Side-chain changes in a nanobody against a DUF4274 protein

The target was a DUF4274 domain-containing protein from Bacillota: MLYEDLEELLNEYNWDDGFETPKEILINPHCDLALALKIFYLADGFAYLEGLAEKSGLSEWKQFINSLYNNILDNKYKESGRHYEIPLTKVQKHKFRKKQIPEIFLTDL

The starting binder was a nanobody of 125 residues: QVQLQESGGGLVQAGGSLRLSCTTSGFTDPIYAISWFRQAPGEEREFVGAIGSGGAYKDYADSVKGRFTISRDNAKNTFYLQMNSLKTEDTAVYYCAALLDLSAYEPRPEAFDYWGQGTQVTVSS

Co-folded model of the target and the binder:
Amino acid sequence: MLYEDLEELLNEYNWDDGFETPKEILINPHCDLALALKIFYLADGFAYLEGLAEKSGLSEWKQFINSLYNNILDNKYKESGRHYEIPLTKVQKHKFRKKQIPEIFLTDL
Amino acid sequence: QVQLQESGGGLVQAGGSLRLSCTTSGFTDPIYAISWFRQAPGEEREFVGAIGSGGAYKDYADSVKGRFTISRDNAKNTFYLQMNSLKTEDTAVYYCAALLDLSAYEPRPEAFDYWGQGTQVTVSS
């Protein structure tokens, strides 16, 4: 499946359908950092960065988002030159920098 | 001005179902989470569940897990509480609340700045 087809699928993805399809995309060797970050933020990654995973019980979301966060942090996804704008305002990025959130989640590609 | 409006409440027999809606309007800042709370007479507001604005994060009180489901519409301005297998203990006024700063999120009423007017759910035996 072409990258542009994956973008359209993800933009319309209903998370009530679960996490299997996003997981299959993430394990594909063609999944780059831009796509991984897109999936992270579409899956309520902002809530994760604010600590909501620690404030909730065990859930499929918590397992999914923890795994994705750590894989991004561990550089498991390569930059491919693809552009991606981090969906955070300047104020939100400043707050997260003060909380020492890694730049890989905050810097546009 | 900022508004949250619940609808869909009513009278239902135990074992039945209801679907509540929470419609948001007037927000100029992004909403990062919507939560449902309920209040029975003489009691404090009790957390029911929450959904992240992306639709992936969901949290539920233990008392409703497996019976209630929170969802949203594609336009992201209406949020639903599907209540199944209703019990008389579920009788309460149900409120939706919006959170614009997730750093303050806790499953407690004090964390939320914006509230709807509430909709009554009455479960008869």
């Amino acid at each position: 499946m072409l990258y542009e087809d994956l973008e359209e699928l993800l933009n319309e993805y209903n998370w009530d359908d679960g996490f299997e399809t996003p997981k299959e995309i993430l394990i594909n060797p063609h999944c780059d950092l831009a796509l991984a970050l897109k999936i992270f933020y579409l899956a309520d990654g902002f809530a994760y960065l604010e600590g909501l995973a620690e404030k909730s019980g065990l859930s499929e979301w918590k397992q999914f988002i923890n795994s994705l966060y750590n894989n991004i942090l561990d550089n498991k996804y390569k930059e491919s030159g693809r552009h991606y704008e981090i969906p955070l305002t300047k104020v939100q990025k400043h707050k997260f920098r003060k909380k020492q959130i890694p730049e890989i989640f905050l810097t546009d590609l | 001005q900022v508004q949250l409006q619940e609808s869909g409440g009513g009278l239902v027999q135990a074992g039945g179902s209801l679907r509540l809606s929470c419609t948001t309007s007037g927000f100029t800042d992004p909403i990062y989470a919507i939560s449902w709370f309920r209040q029975a007479p003489g009691e404090e507001r009790e957390f029911v569940g929450a959904i992240g604005s992306g639709g992936a994060y969901k949290d539920y009180a233990d008392s409703v897990k497996g019976r209630f489901t929170i969802s949203r519409d594609n336009a992201k301005n209406t949020f639903y509480l599907q209540m199944n297998s209703l019990k008389t203990e579920d009788t309460a006024v149900y409120y939706c609340a919006a959170l614009l700063d997730l750093s303050a999120y806790e499953p407690r009423p004090e964390a939320f700045d914006y509230w709807g007017q509430g909709t009554q759910v009455t479960v008869s035996s």

None of these nanobodies was made or assayed, and all structures and outcomes were computed. Residues are numbered sequentially along each chain, not by an antibody scheme.

The site was largely helical. The binder's CDR2 loop made backbone hydrogen bonds from residues 53 through 57 to target Asp44, with a salt bridge to target Asp16 alongside. CDR1 met target Phe46 and Gln92, while CDR3 lay across target Phe46, Ala47, Glu50 and Leu52. Each design was built from, and compared with, the best so far, called the parent.

The first design changed binder glycine 52 to histidine, glycine 55 to tyrosine and tyrosine 57 to lysine. Gly52 had grazed target Asp44, the other two had bonded to it through their backbones, and Tyr57 had rested against target Asp44, Leu52 and Trp61. The modelled interface deteriorated sharply, and no reliable binding position emerged. Crowding around Asp44 was plausible, but no one change could be blamed.

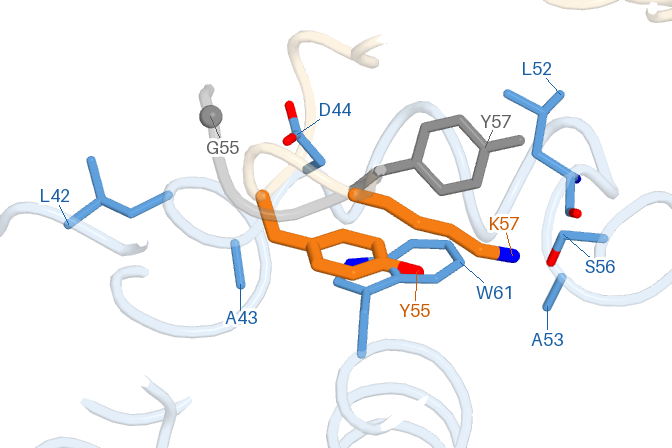
Glycine 55 to tyrosine and tyrosine 57 to lysine are overlaid on the parent's pose near target Asp44, Leu52 and Trp61, with old side chains gray, new ones orange and target residues blue. Only one of the repeated predictions is pictured each time, with dashes for its possible hydrogen bonds; the description keeps to bonds found in a majority of the models.

Binder tyrosine 105 to phenylalanine removed the hydroxyl from a residue that touched target Leu52 and made a backbone hydrogen bond to target Lys55. The modelled interface was essentially unchanged, and the parent stayed. Phe105 kept the Leu52 contact without the bond, suggesting that neither the hydroxyl nor that bond contributed much.

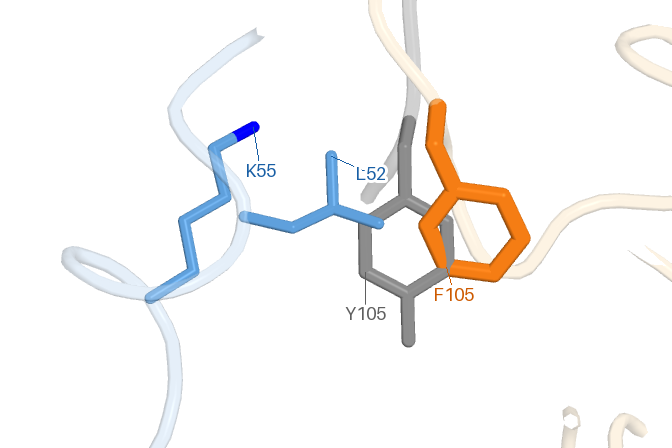
Tyrosine 105 to phenylalanine is shown beside target Leu52 and Lys55.

Next came binder tyrosine 32 to tryptophan, glycine 52 to glutamate and alanine 56 to phenylalanine. Tyr32 had contacted target Phe46 and Gln92, Gly52 had skimmed target Asp44, and Ala56 had nestled against target Trp15, Phe19 and Ala43. A large deterioration followed, leaving the binder's placement uncertain. All three changes added bulk, and their effects could not be separated.

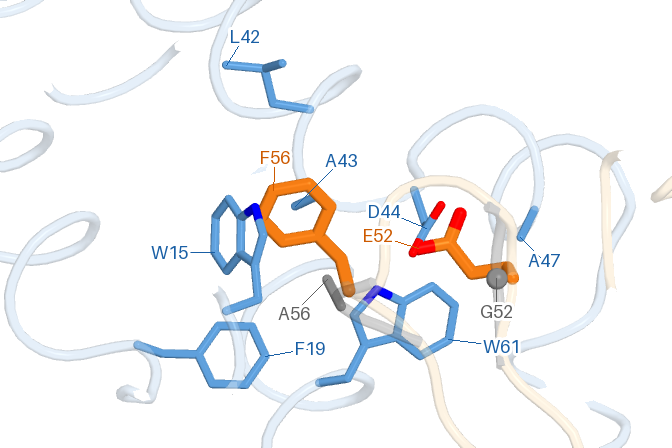
Alanine 56 to phenylalanine and glycine 52 to glutamate are overlaid on the parent's pose near target Trp15, Phe19 and Asp44.

Another design combined binder tyrosine 32 to leucine, glycine 55 to histidine and tyrosine 57 to arginine, altering the ring against target Phe46 and Gln92 and two residues bonded to target Asp44. The modelled interface deteriorated severely. With no trustworthy arrangement to inspect, the contacts could not identify the cause.

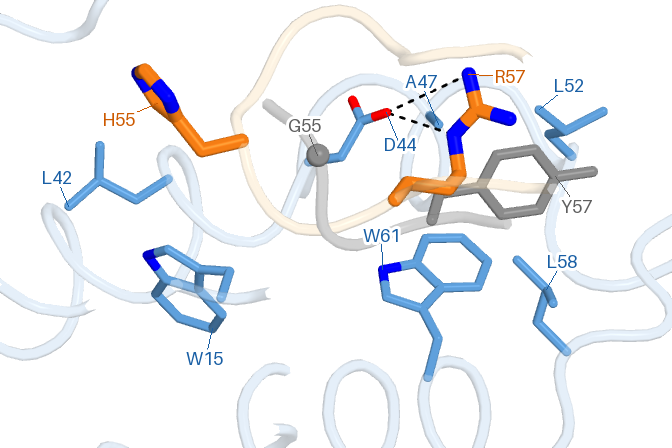
Tyrosine 57 to arginine and glycine 55 to histidine appear with target Asp44, Leu52 and Trp61.

Binder glycine 52 to leucine, glycine 54 to serine and glutamate 106 to leucine were tried together. Gly52 had brushed target Asp44 and the Gly54 backbone had bonded to it, while Glu106 had no lasting partner. The modelled interface deteriorated greatly. Binder Leu52 reached target Asp44 and Leu52, and Ser54 added a hydrogen bond to that aspartate, but binder Gly55 lost its own and binder Leu102 left target Glu50. The new contacts may have come at the expense of the loop's fit.

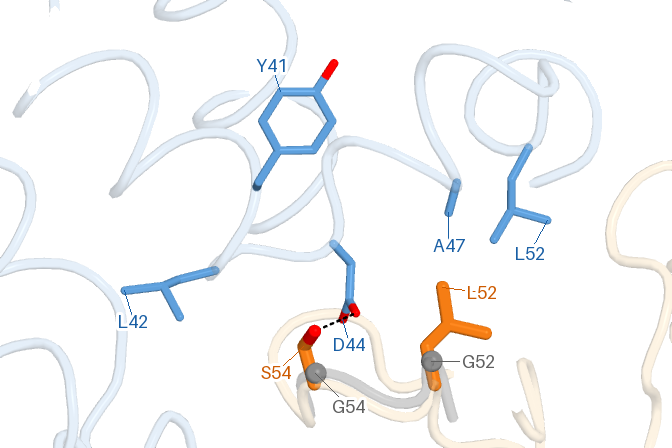
Glycine 54 to serine and glycine 52 to leucine appear with target Asp44, Ala47 and Leu52.

Binder lysine 58 to proline replaced the salt-bridge partner of target Asp16. The deterioration was large, and the complex could not be modelled with confidence. Proline both removes the charge and restricts the backbone, so either effect could have been responsible.

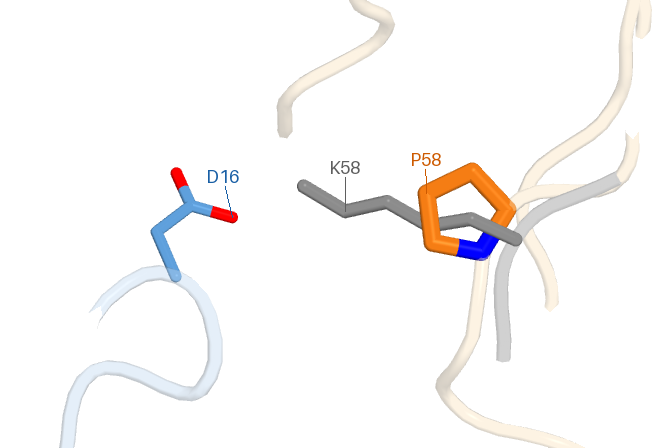
Lysine 58 to proline is overlaid on the parent's pose beside target Asp16.

Binder glycine 52 to lysine put a positive charge where the loop had only grazed target Asp44. The modelled interface deteriorated steeply. Lys52 settled against target Ala47 without forming a salt bridge, and the binder shifted, losing the hydrogen bonds from its Tyr32 to target Gln92 and its Ser53 to target Asp44. A new bond from binder Lys76 to the backbone of target Asn11 apparently did not compensate.

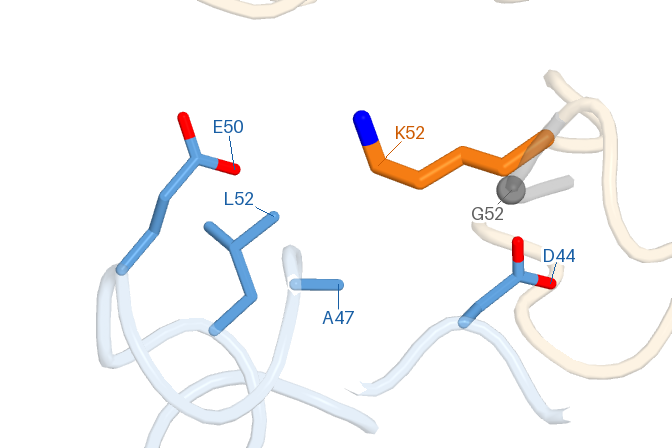
Glycine 52 to lysine is shown with target Asp44, Ala47, Glu50 and Leu52.

Binder alanine 56 to arginine replaced the methyl group lying against target Trp15, Phe19 and Ala43. The modelled interface deteriorated badly, with no dependable placement. This hydrophobic patch probably could not accommodate a long, charged side chain.

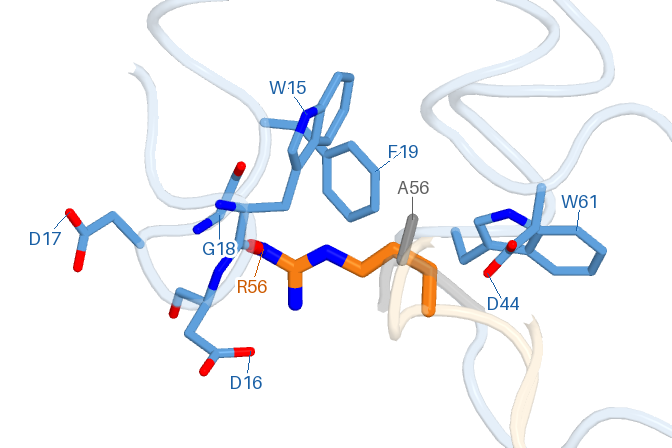
Alanine 56 to arginine is shown near target Trp15, Asp16 and Phe19.

Binder tyrosine 57 to arginine, now alone, exchanged the ring that lay against target Asp44, Leu52 and Trp61. A large deterioration resulted. Arg57 formed a salt bridge with target Asp44, and binder Glu106 formed one with target Lys55, but binder residues 53, 54 and 55 lost their backbone bonds to the aspartate. The arginine seemed to compete with its own loop for the same carboxylate.

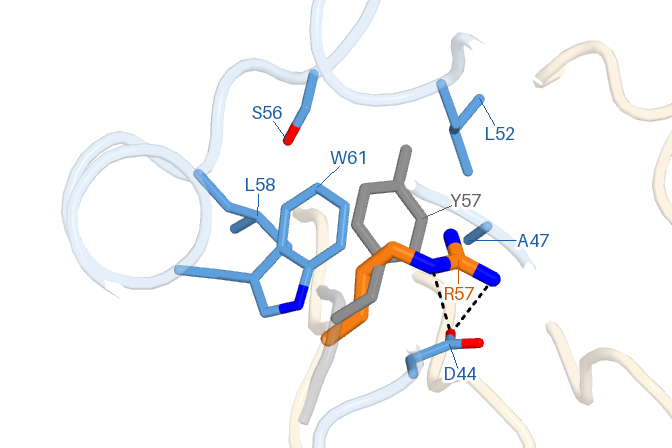
Tyrosine 57 to arginine appears with target Asp44, Ala47, Leu52 and Trp61.

Binder tyrosine 57 to serine swapped the same ring for a small polar group. The modelled interface deteriorated, though less than with arginine. Ser57 added a hydrogen bond to target Asp44 but no longer reached target Leu52, and binder Ser53 lost its backbone bond. The new bond may have partly offset the missing ring.

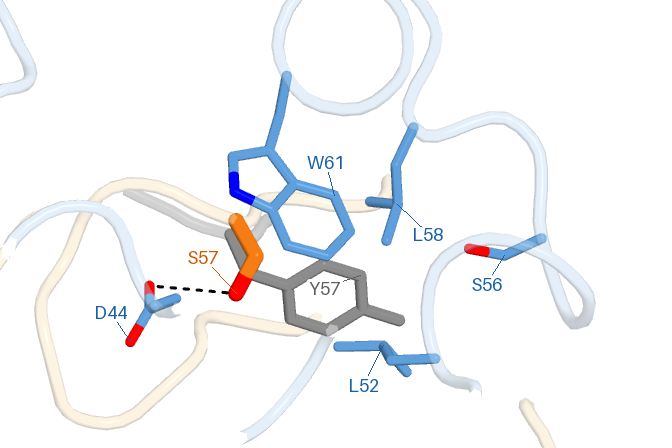
Tyrosine 57 to serine appears with target Asp44, Leu52 and Trp61.

Binder tyrosine 57 to leucine offered target Asp44, Leu52 and Trp61 a branched hydrocarbon in place of the ring. The modelled interface deteriorated sharply. Leu57 kept those neighbors and, along with binder Asp59, touched target Leu58, while binder Ser53 lost its bond. These contacts did not explain so large a drop, although a flat ring may simply have fitted better.

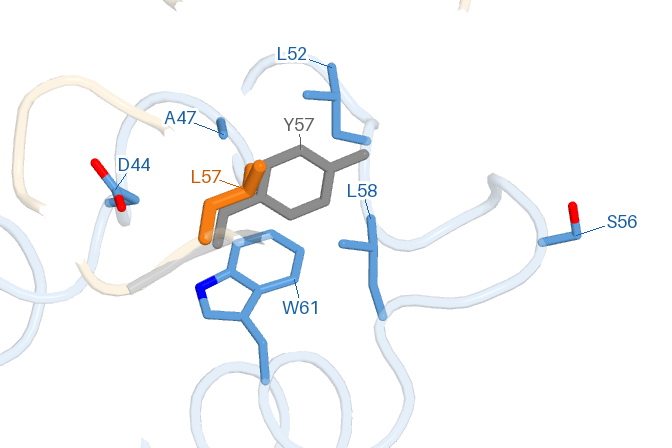
Tyrosine 57 to leucine is shown among target Asp44, Leu52, Leu58 and Trp61.

Binder glycine 52 to aspartate added a short acidic side chain at the light contact with target Asp44. The deterioration was severe, and no convincing complex remained. Charge repulsion may have compounded a shortage of space.

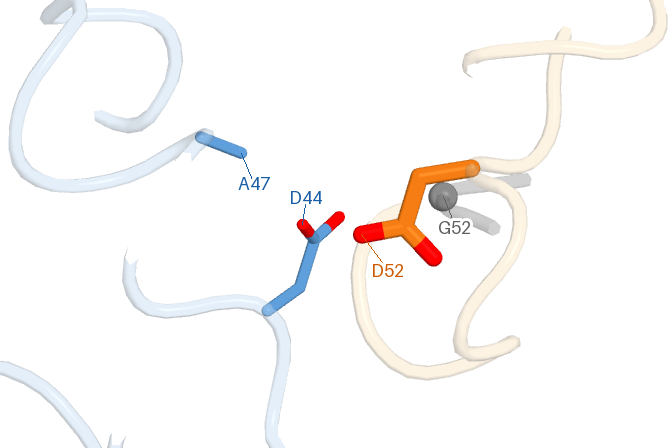
Glycine 52 to aspartate is shown beside target Asp44 and Ala47.

Binder glycine 52 to arginine brought the opposite charge to that same spot beside target Asp44. Again the modelled interface deteriorated greatly, without a reliable placement. Since both charges fared poorly, the likelier requirement was glycine's small size or backbone freedom.

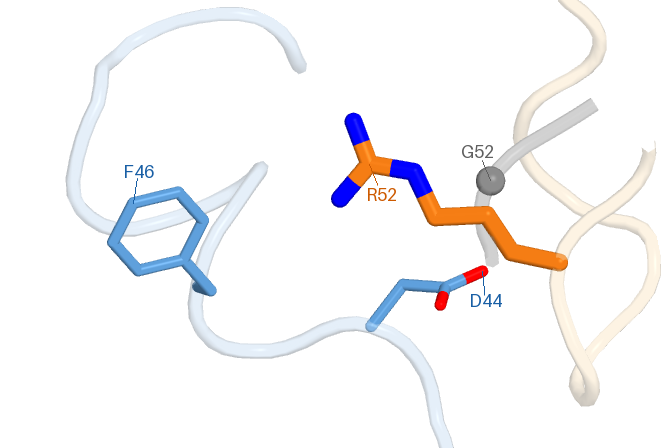
Glycine 52 to arginine is shown beside target Asp44 and Phe46.

The next design joined binder serine 53 to histidine, alanine 56 to tryptophan and serine 103 to aspartate. Ser53 had made a backbone bond to target Asp44, Ala56 had sat against target Trp15, Phe19 and Ala43, and Ser103 had skimmed target Glu50 and Lys95. The modelled interface deteriorated heavily, and its geometry became uncertain. Excess bulk at position 56 would fit the earlier designs, but it was not isolated here.

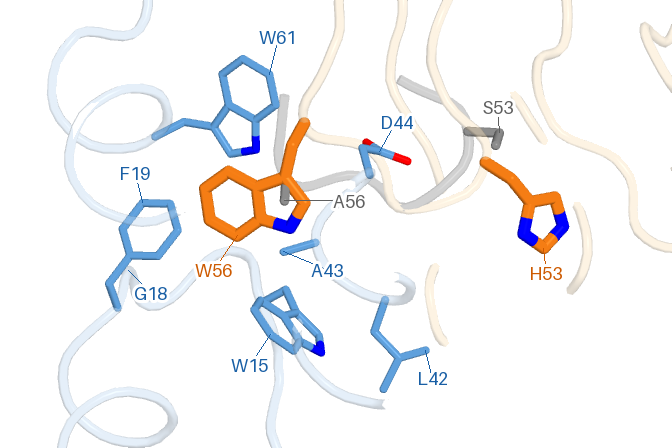
Alanine 56 to tryptophan and serine 53 to histidine appear with target Trp15, Phe19, Ala43 and Asp44.

Binder tyrosine 32 to leucine, on its own, replaced the residue that leaned on target Phe46 and hydrogen-bonded to target Gln92. The modelled interface improved, and this design became the parent. The binder shifted, setting Leu32 against target Phe46, Ala47 and Glu50. Its Leu102 traded target Phe46 for Gly51, and its Tyr105 gained packing against target Lys55. The smaller hydrophobic side chain perhaps allowed better seating. The earlier combination containing this change had therefore probably suffered from its CDR2 changes.

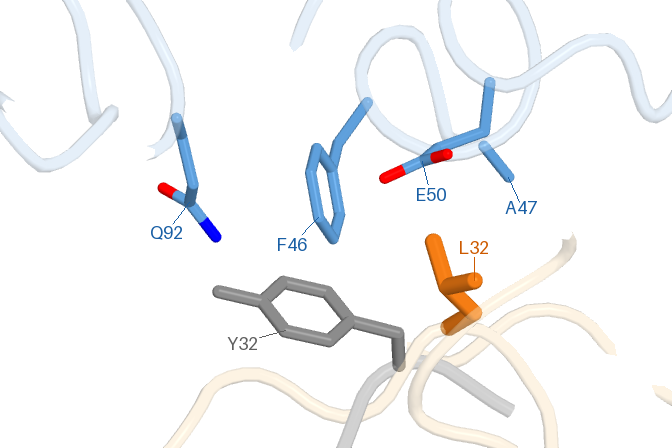
Tyrosine 32 to leucine is shown with target Phe46, Ala47, Glu50 and Gln92.

With Leu32 in place, binder proline 30 to alanine altered another neighbor of target Phe46. The modelled interface held about level, and the change was not kept. Ala30 made the same contact, so the proline ring appeared dispensable.

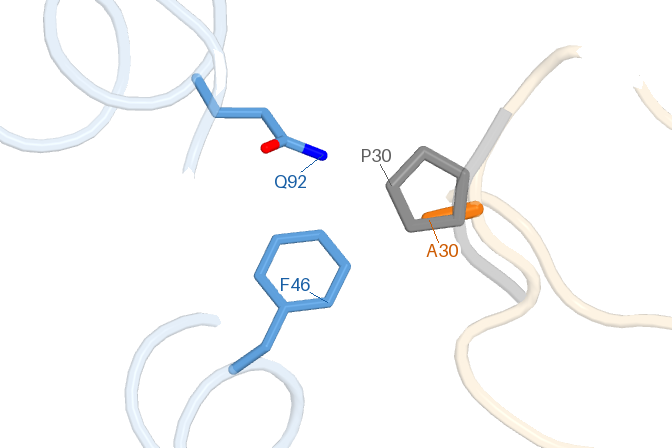
Proline 30 to alanine is shown near target Phe46 and Gln92.

Binder tyrosine 57 to isoleucine replaced a ring that now touched target Asp44, Leu52, Ser56 and Trp61. The modelled interface deteriorated drastically, and the binder had no well-defined position. Isoleucine branches next to the backbone and, like leucine, may have been a poor substitute for a flat ring.

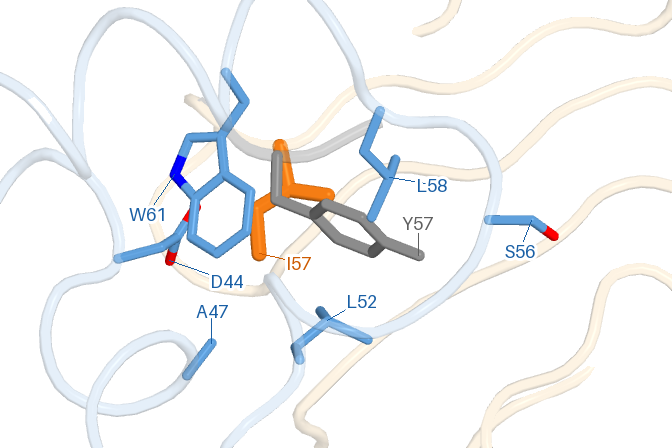
Tyrosine 57 to isoleucine appears among target Asp44, Leu52, Ser56 and Trp61.

Binder isoleucine 31 to phenylalanine, tyrosine 57 to phenylalanine and alanine 104 to arginine came together. Only Tyr57 had made persistent contacts, with target Asp44, Leu52, Ser56 and Trp61. The modelled interface improved, and all three changes passed into the new parent. Phe31 reached target Phe46, Leu88 and Gln92, Phe57 preserved the tyrosine's contacts, and Arg104 found no regular partner. Binder Asp59 engaged target Ser56 and Gly57, and binder Leu102 regained target Phe46. Meanwhile binder Leu32 left target Ala47 and Glu50, and binder Ser53 lost its bond to target Asp44. The added aromatic packing at position 31 was a plausible contributor, though no design tested it alone.

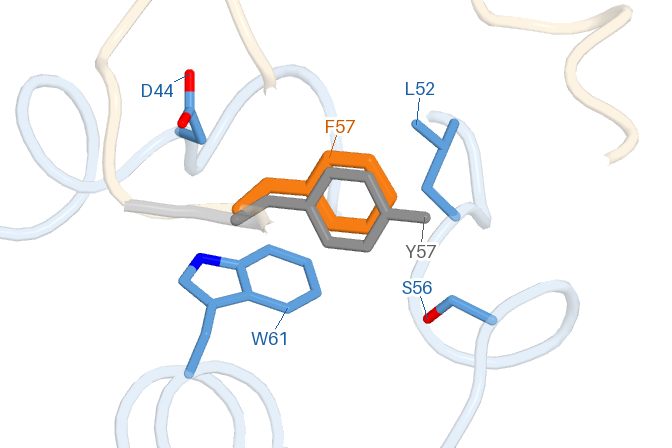
Tyrosine 57 to phenylalanine appears among target Asp44, Leu52, Ser56 and Trp61.

Binder alanine 33 to valine enlarged a residue that had no consistent contact with the target. The modelled interface improved, and the change was kept. Val33 only brushed target Leu52, too little to explain the gain clearly, though it may have helped support the neighboring loops.

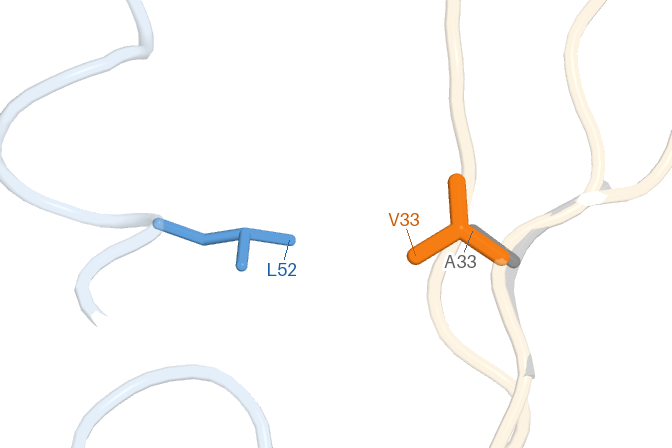
Alanine 33 to valine is shown beside target Leu52.

That design was the best overall, with a modelled interface greatly improved over the start. It carried Phe31, Leu32, Val33, Phe57 and Arg104, and its complex was predicted with confidence.

Its sequence was: QVQLQESGGGLVQAGGSLRLSCTTSGFTDPFLVISWFRQAPGEEREFVGAIGSGGAFKDYADSVKGRFTISRDNAKNTFYLQMNSLKTEDTAVYYCAALLDLSRYEPRPEAFDYWGQGTQVTVSS

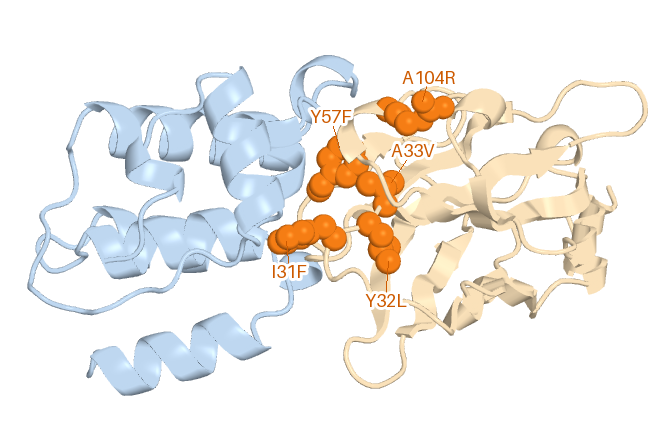
The whole final complex is shown with the target pale blue, the binder pale orange and the side chains that differ from the start as orange spheres.

The predictions favored a binder that held target Asp44 with the backbone of CDR2 residues 54 through 57. That loop did best with glycine at 52, a small alanine at 56 against target Trp15, Phe19 and Ala43, an aromatic ring at 57 against target Leu52 and Trp61, and lysine at 58 opposite target Asp16. Binder Gly54 and Gly55 were retained too, although they were only ever changed in combinations.

Beyond that loop, the predictions favored hydrophobic side chains: leucine at binder position 32 and valine at 33, with Phe31 and Leu102 covering target Phe46 and a ring at 105 resting on target Leu52. They disfavored bulky or charged residues at binder positions 52 and 56, nonaromatic residues at 57 and proline at 58. Above all, they disfavored new contacts with target Asp44, even a salt bridge, that came at the cost of the loop's backbone hydrogen bonds.